Our target is a hemerythrin-like domain-containing protein from Oxalobacteraceae. The site is a mostly helical surface, with an adjoining proline-rich loop, where hydrophobic side chains lie among charged and polar ones.

Here is the target: MSSNSLISQFLEADHHRCDEQLARAETCAGKQDWPGAETAFDDFNAKLRHHLDMEEKILFPAFEEAPGTPPGPTSMMRAEHQQIRQIIDSMKEALLAHDADAFAASADILHIMMGQHNMKEESILYPMADRFLAARAKDLIADMQDLHQLSGAS

And here is our starting design, a 64-residue minibinder with three helices: MAKLTKKELKKLKNRKDTKKIKKKIKKIDKKTLKLWKQYGKESENGASIEVLKEIYKKIKKAAQ

Predicted complex (target, then binder):
């Protein structure tokens, strides 16, 4: 059956869902269009936070509970999520201060961090999750989708 | 991924240390990515949890 990569396909696609809005925020900040930058960045941040929540609340616990999964991958990804959140906070501070140079500097760092983070997830963690969680994949994807709906008040 | 301290995050806002921070991140992540790929291959090949823990220890050390 072709279901052996369902978790990978779902989450890899979600990695790209917010790319357009980050690019828009960078363009707007470079033009000193601060309302446009803030609107685009807040949308990017909401989509990214939702992605991180799906992993931290649904995927990682399921992976950590599954028989035979080793420690380490999810601990490292959780730590990297904390670093990404810190850069996101710095970018929001720069936008609120109307500091285009600080925003661009933090965005450069974020691009490097997210690219390397996403590559590790897509190349290593998600394939492991596809193997170890195959029997639960559809339910886990549904739970992650419902998490977005349940947290839709935010 | 390289762990940025609060001091490094503050310096990032000043842009003076951006190049050093970028270089640190790329160097550490290059090291840790190689070890992560080894970890993934060993897991796919059915390596024991103990083998994977030893690789993970190396990943943590390389990220320092």
């Amino acid at each position: 059956m072709s279901s052996n990569s369902l978790i990978s396909q779902f989450l890899e696609a979600d990695h790209h869902r917010c790319d357009e809005q980050l690019a828009r925020a960078e363009t707007c900040a470079g033009k000193q269009d601060w309302p446009g930058a803030e609107t685009a960045f807040d949308d990017f941040n909401a989509k990214l936070r939702h992605h991180l929540d799906m992993e931290e609340k649904i995927l990682f616990p399921a992976f950590e509970e599954a028989p035979g999964t080793p420690p380490g991958p999810t601990s490292m990804m959780r730590a990297e999520h904390q670093q990404i959140r810190q850069i996101i906070d710095s970018m929001k501070e720069a936008l609120l201060a109307h500091d285009a140079d600080a925003f661009a500097a933090s965005a450069d760092i974020l691009h490097i961090m997210m690219g390397q983070h996403n590559m590790k997830e897509e190349s290593i963690l998600y394939p492991m999750a596809d193997r170890f969680l195959a029997a639960r994949a559809k339910d886990l994807i549904a739970d992650m989708q419902d998490l977005h709906q349940l947290s839709g008040a935010s | 991924m390289a762990k940025l301290t609060k001091k490094e995050l503050k310096k990032l806002k000043n842009r003076k240390d951006t190049k050093k921070i970028k270089k640190k991140i790329k160097k550490i992540d290059k090291k840790t990515l190689k070890l992560w790929k080894q970890y993934g291959k060993e897991s796919e090949n059915g390596a024991s949890i103990e083998v994977l823990k030893e690789i993970y220890k190396k990943i943590k050390k390389a990220a320092q």

Every structure and outcome we discuss comes from computation, with no laboratory measurement behind it. Each mutant is built on the running best and compared with it. Residues numbered up to 64 will be the binder's, and higher ones the target's.

## K13I+R15K+W36M+K60I

We begin with four replacements. Binder K13 and R15 form salt bridges with target E93 and D101, W36 lies against P73, M76, K120 and I124, and K60 has no stable partner. The mutant is predicted to bind more weakly. Both bridges disappear, though I13 finds S106 and I109, and M36 keeps only K120 and I124. Lost charge pairing and lost packing could both contribute.

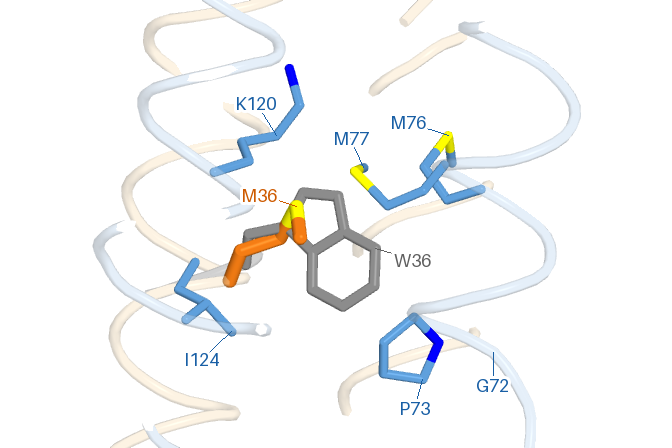
W36M is shown near target M76, K120 and I124, with the old side chain gray, the new one orange and target residues blue. Throughout, dashed lines are the polar contacts of just the one model drawn; some don't hold up in repeat predictions, and the text doesn't count them.

## Y39A

On helix 2, Y39 rests against target P73 and M128. Cutting it back to alanine is predicted to impair binding severely. The binder can no longer be placed reliably, which suggests that the ring supplies important packing.

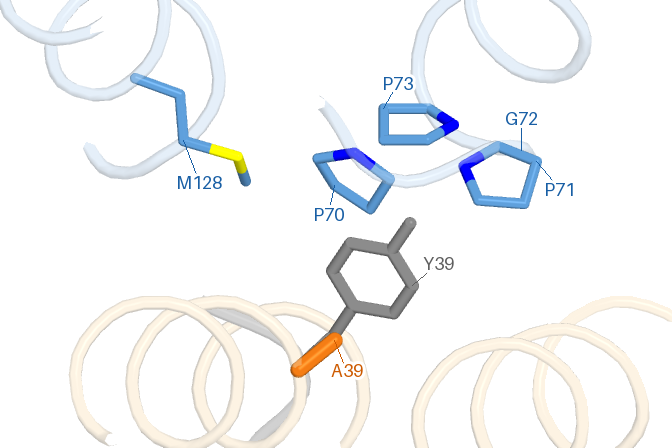
Here Y39A appears beside target P73 and M128.

## L52W

Over on helix 3, L52 meets P70 in the target's loop. With tryptophan there, the design is predicted to bind more weakly. Its position becomes uncertain; perhaps the double ring is too bulky for this spot.

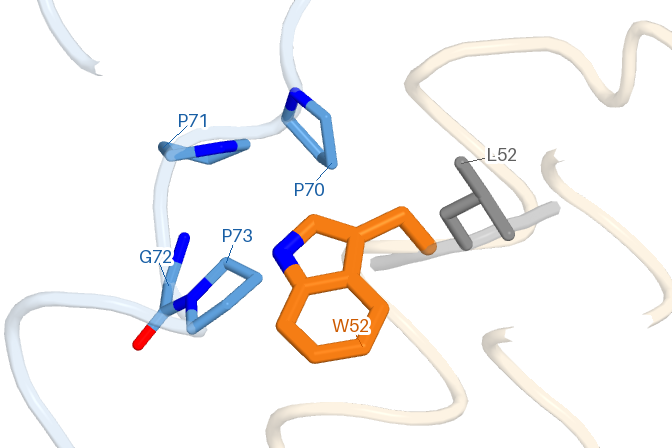
We see L52W with target P70, P71 and P73.

## S43T

S43, on helix 2, touches target M128 and hydrogen-bonds to R131. Threonine adds a methyl group and is predicted to impair binding. Both partners remain, but the hydrogen bond now involves backbone, possibly a less favorable arrangement.

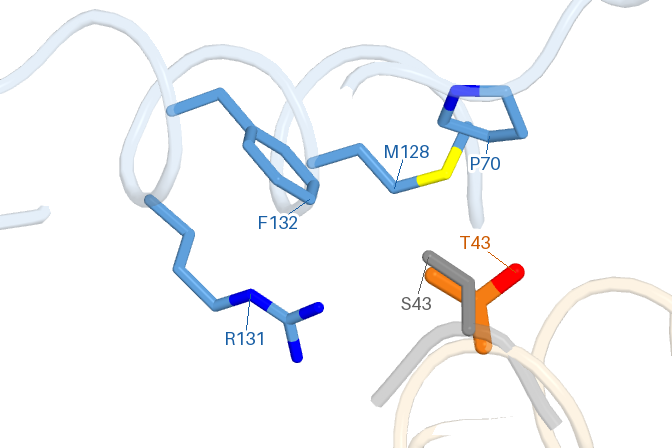
Target M128 and R131 accompany S43T.

## L12Y+K13R+K26A+K53I

In a binder loop, L12 contacts target A105 and I109, while K13 pairs with E93. K26 grazes I112 and Q116, and K53 has no lasting contact. With all four replaced, the mutant is predicted to bind far more weakly. No dependable arrangement emerges, so crowding by tyrosine is only one possible cause.

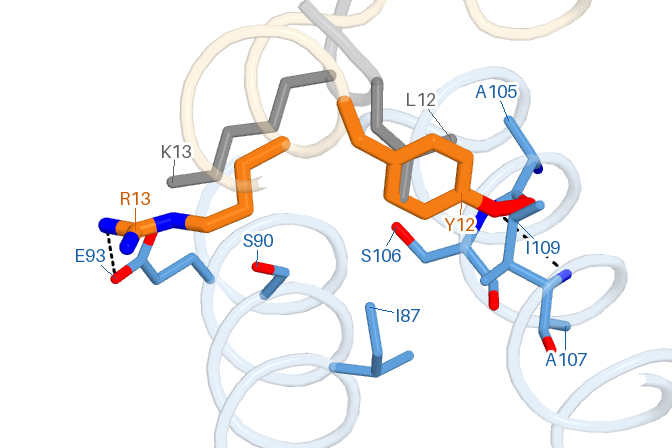
L12Y and K13R are drawn with target E93, A105 and I109.

## W36Q

Back on helix 2, glutamine replaces the tryptophan spanning target P73, M76, K120 and I124. This is predicted to impair binding greatly, and the complex loses its clear geometry. A smaller, polar side chain probably cannot cover that largely nonpolar patch.

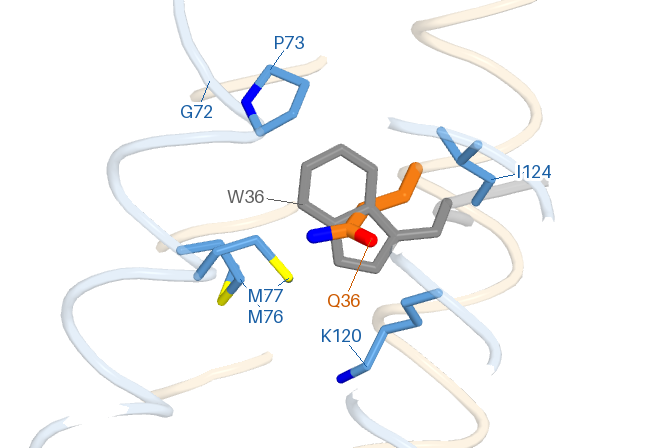
This view shows W36Q among target P73, M76, K120 and I124.

## I21L

I21, early in helix 2, leans on target I109. Changing it to leucine leaves predicted binding about the same. The contact survives, so either hydrophobic shape seems acceptable, and we keep isoleucine.

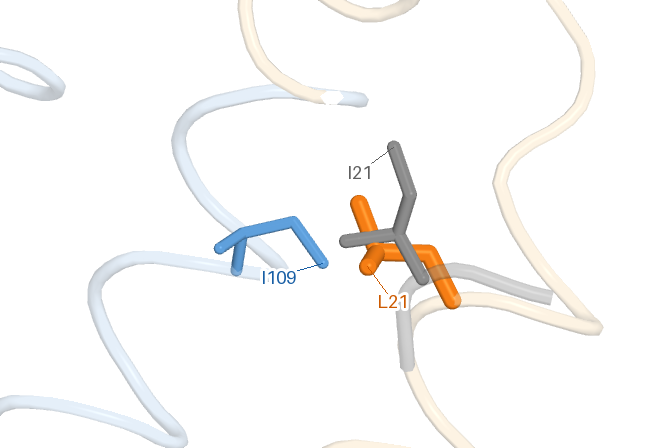
I21L is pictured beside target I109.

## E44Q

At the helix's other end, E44 only brushes target R131. Glutamine makes no appreciable difference to predicted binding. It brushes R131 too, suggesting that the negative charge contributes little.

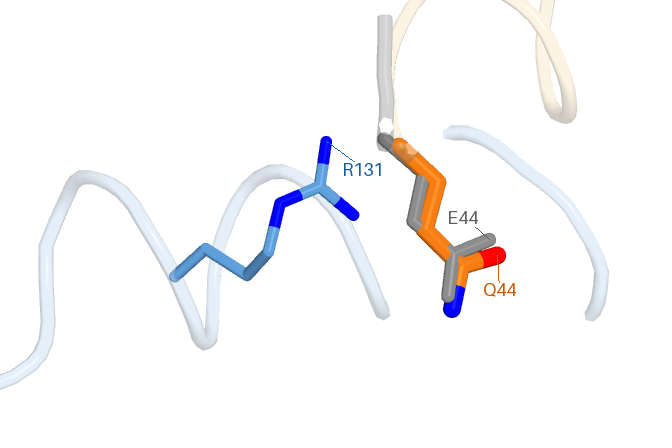
E44Q appears with target R131.

## K26R

K26, on helix 2, just reaches target I112 and Q116. With arginine, the design is predicted to bind much more tightly. R26 settles against I112, and binder R15 gains a salt bridge to target D108. Arginine's broad, flat end may pack better, although part of the benefit could be indirect. This mutant replaces the starting design as the running best.

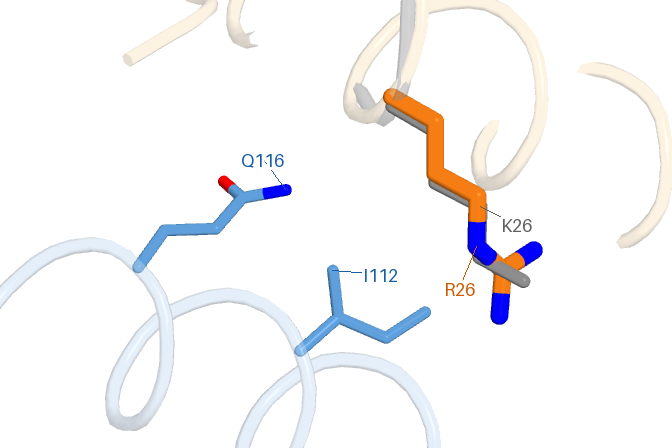
Here is K26R with target I112 and Q116.

## D29W

One turn along, D29 touches target Q116 and, in the running best, forms a salt bridge with K120. Tryptophan is predicted to improve binding. Its ring covers Q116, M119 and K120, and packing against those long side chains plausibly outweighs the lost bridge. Other contacts shift as well: binder T18 gains I109, while R26 loses I112. We carry D29W forward alongside K26R.

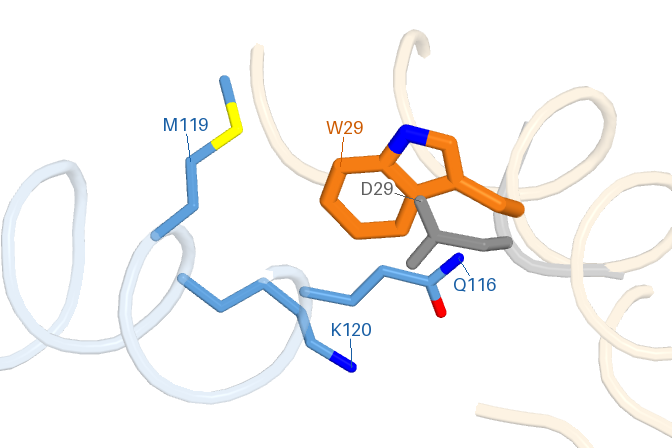
D29W is shown against target Q116, M119 and K120.

## L4F+R15A+S43Q+L52F

Loop residue L4 contacts target Q83 and M113, R15 pairs with D108, S43 meets M128 and R131, and L52 touches P70. Together, these replacements are predicted to impair binding. F4 adds I87 and Q43 adds F132, but the R15 bridge and the R131 hydrogen bond vanish, and binder M1 leaves E80. The added packing may not repay those polar losses.

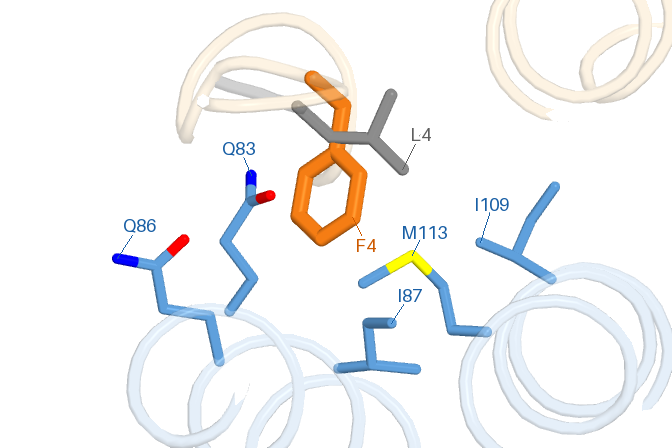
Target Q83, I87 and M113 are drawn around L4F.

## K6T+I21D+W29M+G40Y

K6, on helix 1, touches target Q86. On helix 2, I21 meets I109, W29 covers Q116, M119 and K120, and G40 skims I124. This mutant is predicted to bind much more weakly. Without a trustworthy placement we can only speculate: a charge facing I109, a lost ring and crowding near I124 are all candidates.

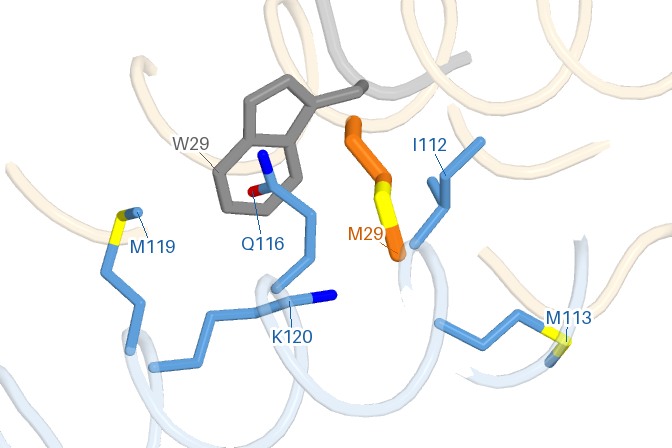
We see W29M beside target Q116, M119 and K120.

## K3R+K22E+W36F+I49D

K3 grazes target Q83, while K22 bridges to D108 and touches I112. W36 covers M76, K120 and I124, and I49 meets G68. The combination is predicted to impair binding sharply. E22 now puts negative charge near D108, and D49 loses G68, although F36 remains well packed. Repulsion is a likely contributor, but it is not tested alone.

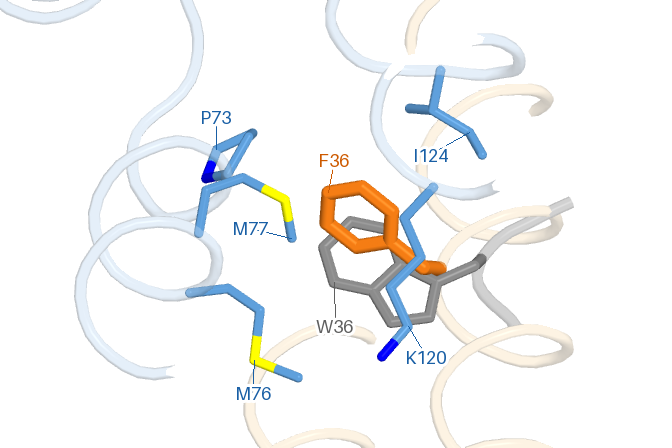
W36F appears among target P73, M76, M77 and I124.

## A2E

Near the binder's N terminus, A2 lightly touches target Q83 and M113. The glutamate mutant is predicted to bind more weakly. E2 finds no stable partner, and neighboring M1 loses its backbone hydrogen bond to target E80. An acid near E80 may unsettle this end of the chain.

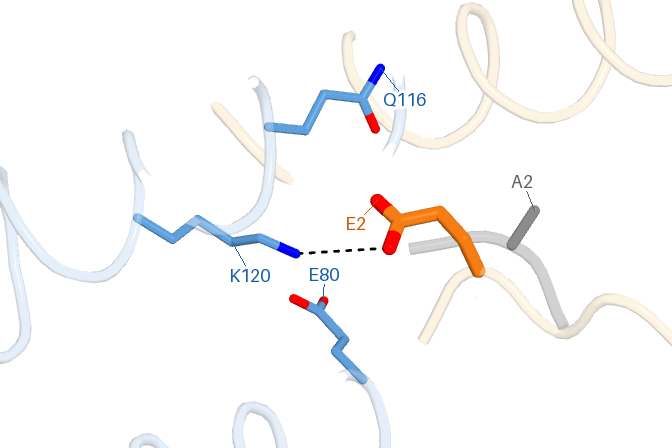
A2E is drawn with target E80, Q116 and K120.

## Y39F

We return to Y39, against target P73 and M128, and remove just its hydroxyl. Predicted binding is essentially unchanged. F39 retains both partners and adds P70 and I124, while two other binder residues lose contacts. Taken with the alanine mutant, this suggests that the ring is what matters. Tyrosine stays.

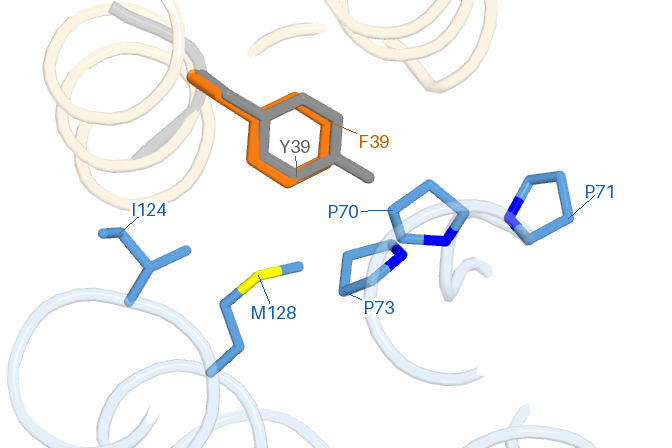
Here Y39F sits near target P70, P73, I124 and M128.

## K37Q

K37, on helix 2, makes glancing contact with target I124. With glutamine, the design is predicted to bind about as tightly. Q37 has no persistent partner, so this position is probably peripheral, and lysine remains.

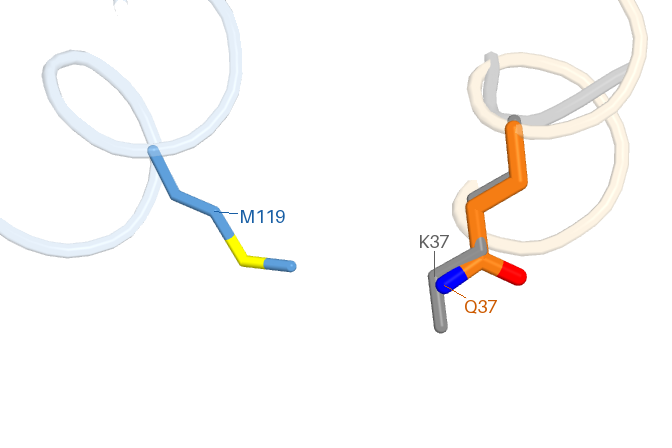
This close-up shows K37Q and target M119.

## I25L

On the same helix, I25 lies against target I109 and M113. Leucine has little effect on predicted binding. It trades I109 for I112 and adds a backbone hydrogen bond to Q116, while binder L4 loses M113. The changes may cancel, and the running best stands.

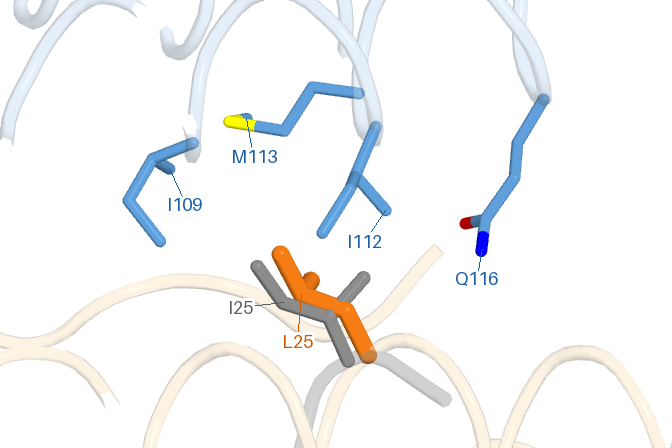
I25L is pictured with target I109, I112, M113 and Q116.

## T5N+L12I+Q38E+Y56F

T5 and Q38 lack steady partners, and L12 now only skims the target around A105. Y56, on helix 3, contacts G72 and M76 and hydrogen-bonds to the G72 backbone. These replacements are predicted to improve binding. F56 gives up that bond but adds P73, I12 rests on A105, N5 brushes Q86, and E38 stays free. Better nonpolar fit may explain the gain, though we cannot credit any one replacement. All four enter the running best.

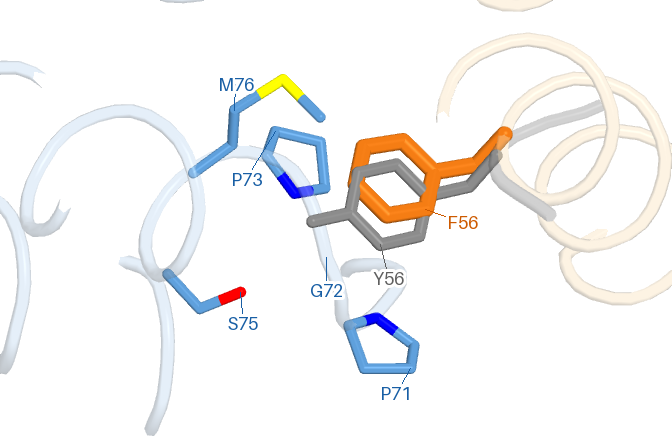
Y56F is shown beside target G72, P73 and M76.

## K6N

On helix 1, K6 now scarcely reaches target Q86. Asparagine leaves predicted binding much as it was. Its contact is equally faint, suggesting that little depends on it, and we retain lysine.

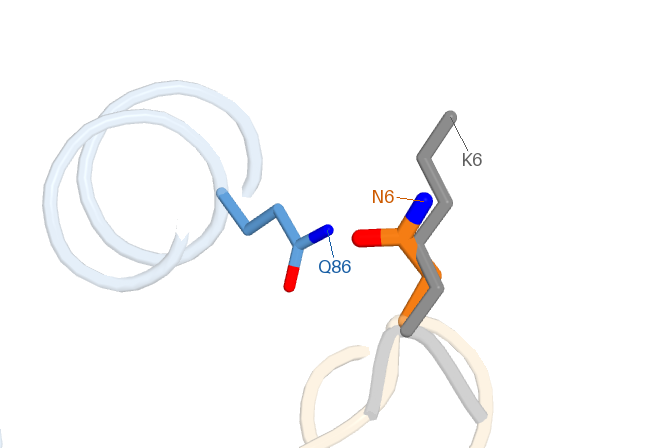
K6N appears next to target Q86.

## What this target wants

The overall best carries T5N+L12I+K26R+D29W+Q38E+Y56F and is predicted to bind far more tightly than the start, with a confidently modelled interface.

Its sequence is: MAKLNKKELKKIKNRKDTKKIKKKIRKIWKKTLKLWKEYGKESENGASIEVLKEIFKKIKKAAQ

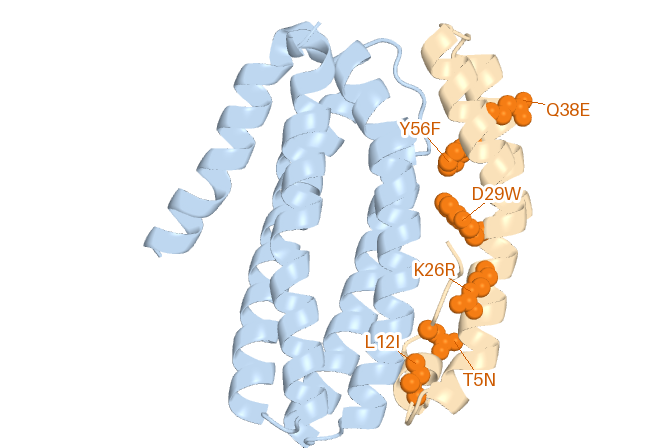
The whole complex shows the target in pale blue, the binder in pale orange and the replaced side chains as orange spheres.

The predictions favor aromatic rings along binder helix 2: tryptophan at 29 against target Q116, M119 and K120, tryptophan at 36 against M76, K120 and I124, and tyrosine or phenylalanine at 39 against P73 and M128. They prefer arginine to lysine at 26, and accept isoleucine or leucine at 21 and 25.

Around that core, the best model pairs binder R15 and K22 with target D108, keeps hydrogen bonds from M1 to E80 and S43 to R131, and sets nonpolar I49, L52 and F56 against the target's loop.

The predictions disfavor alanine at 39, glutamine at 36, tryptophan at 52, threonine at 43 and glutamate at 2. Acids at 21, 22 and 49 also look best avoided, though that evidence comes only from combined replacements.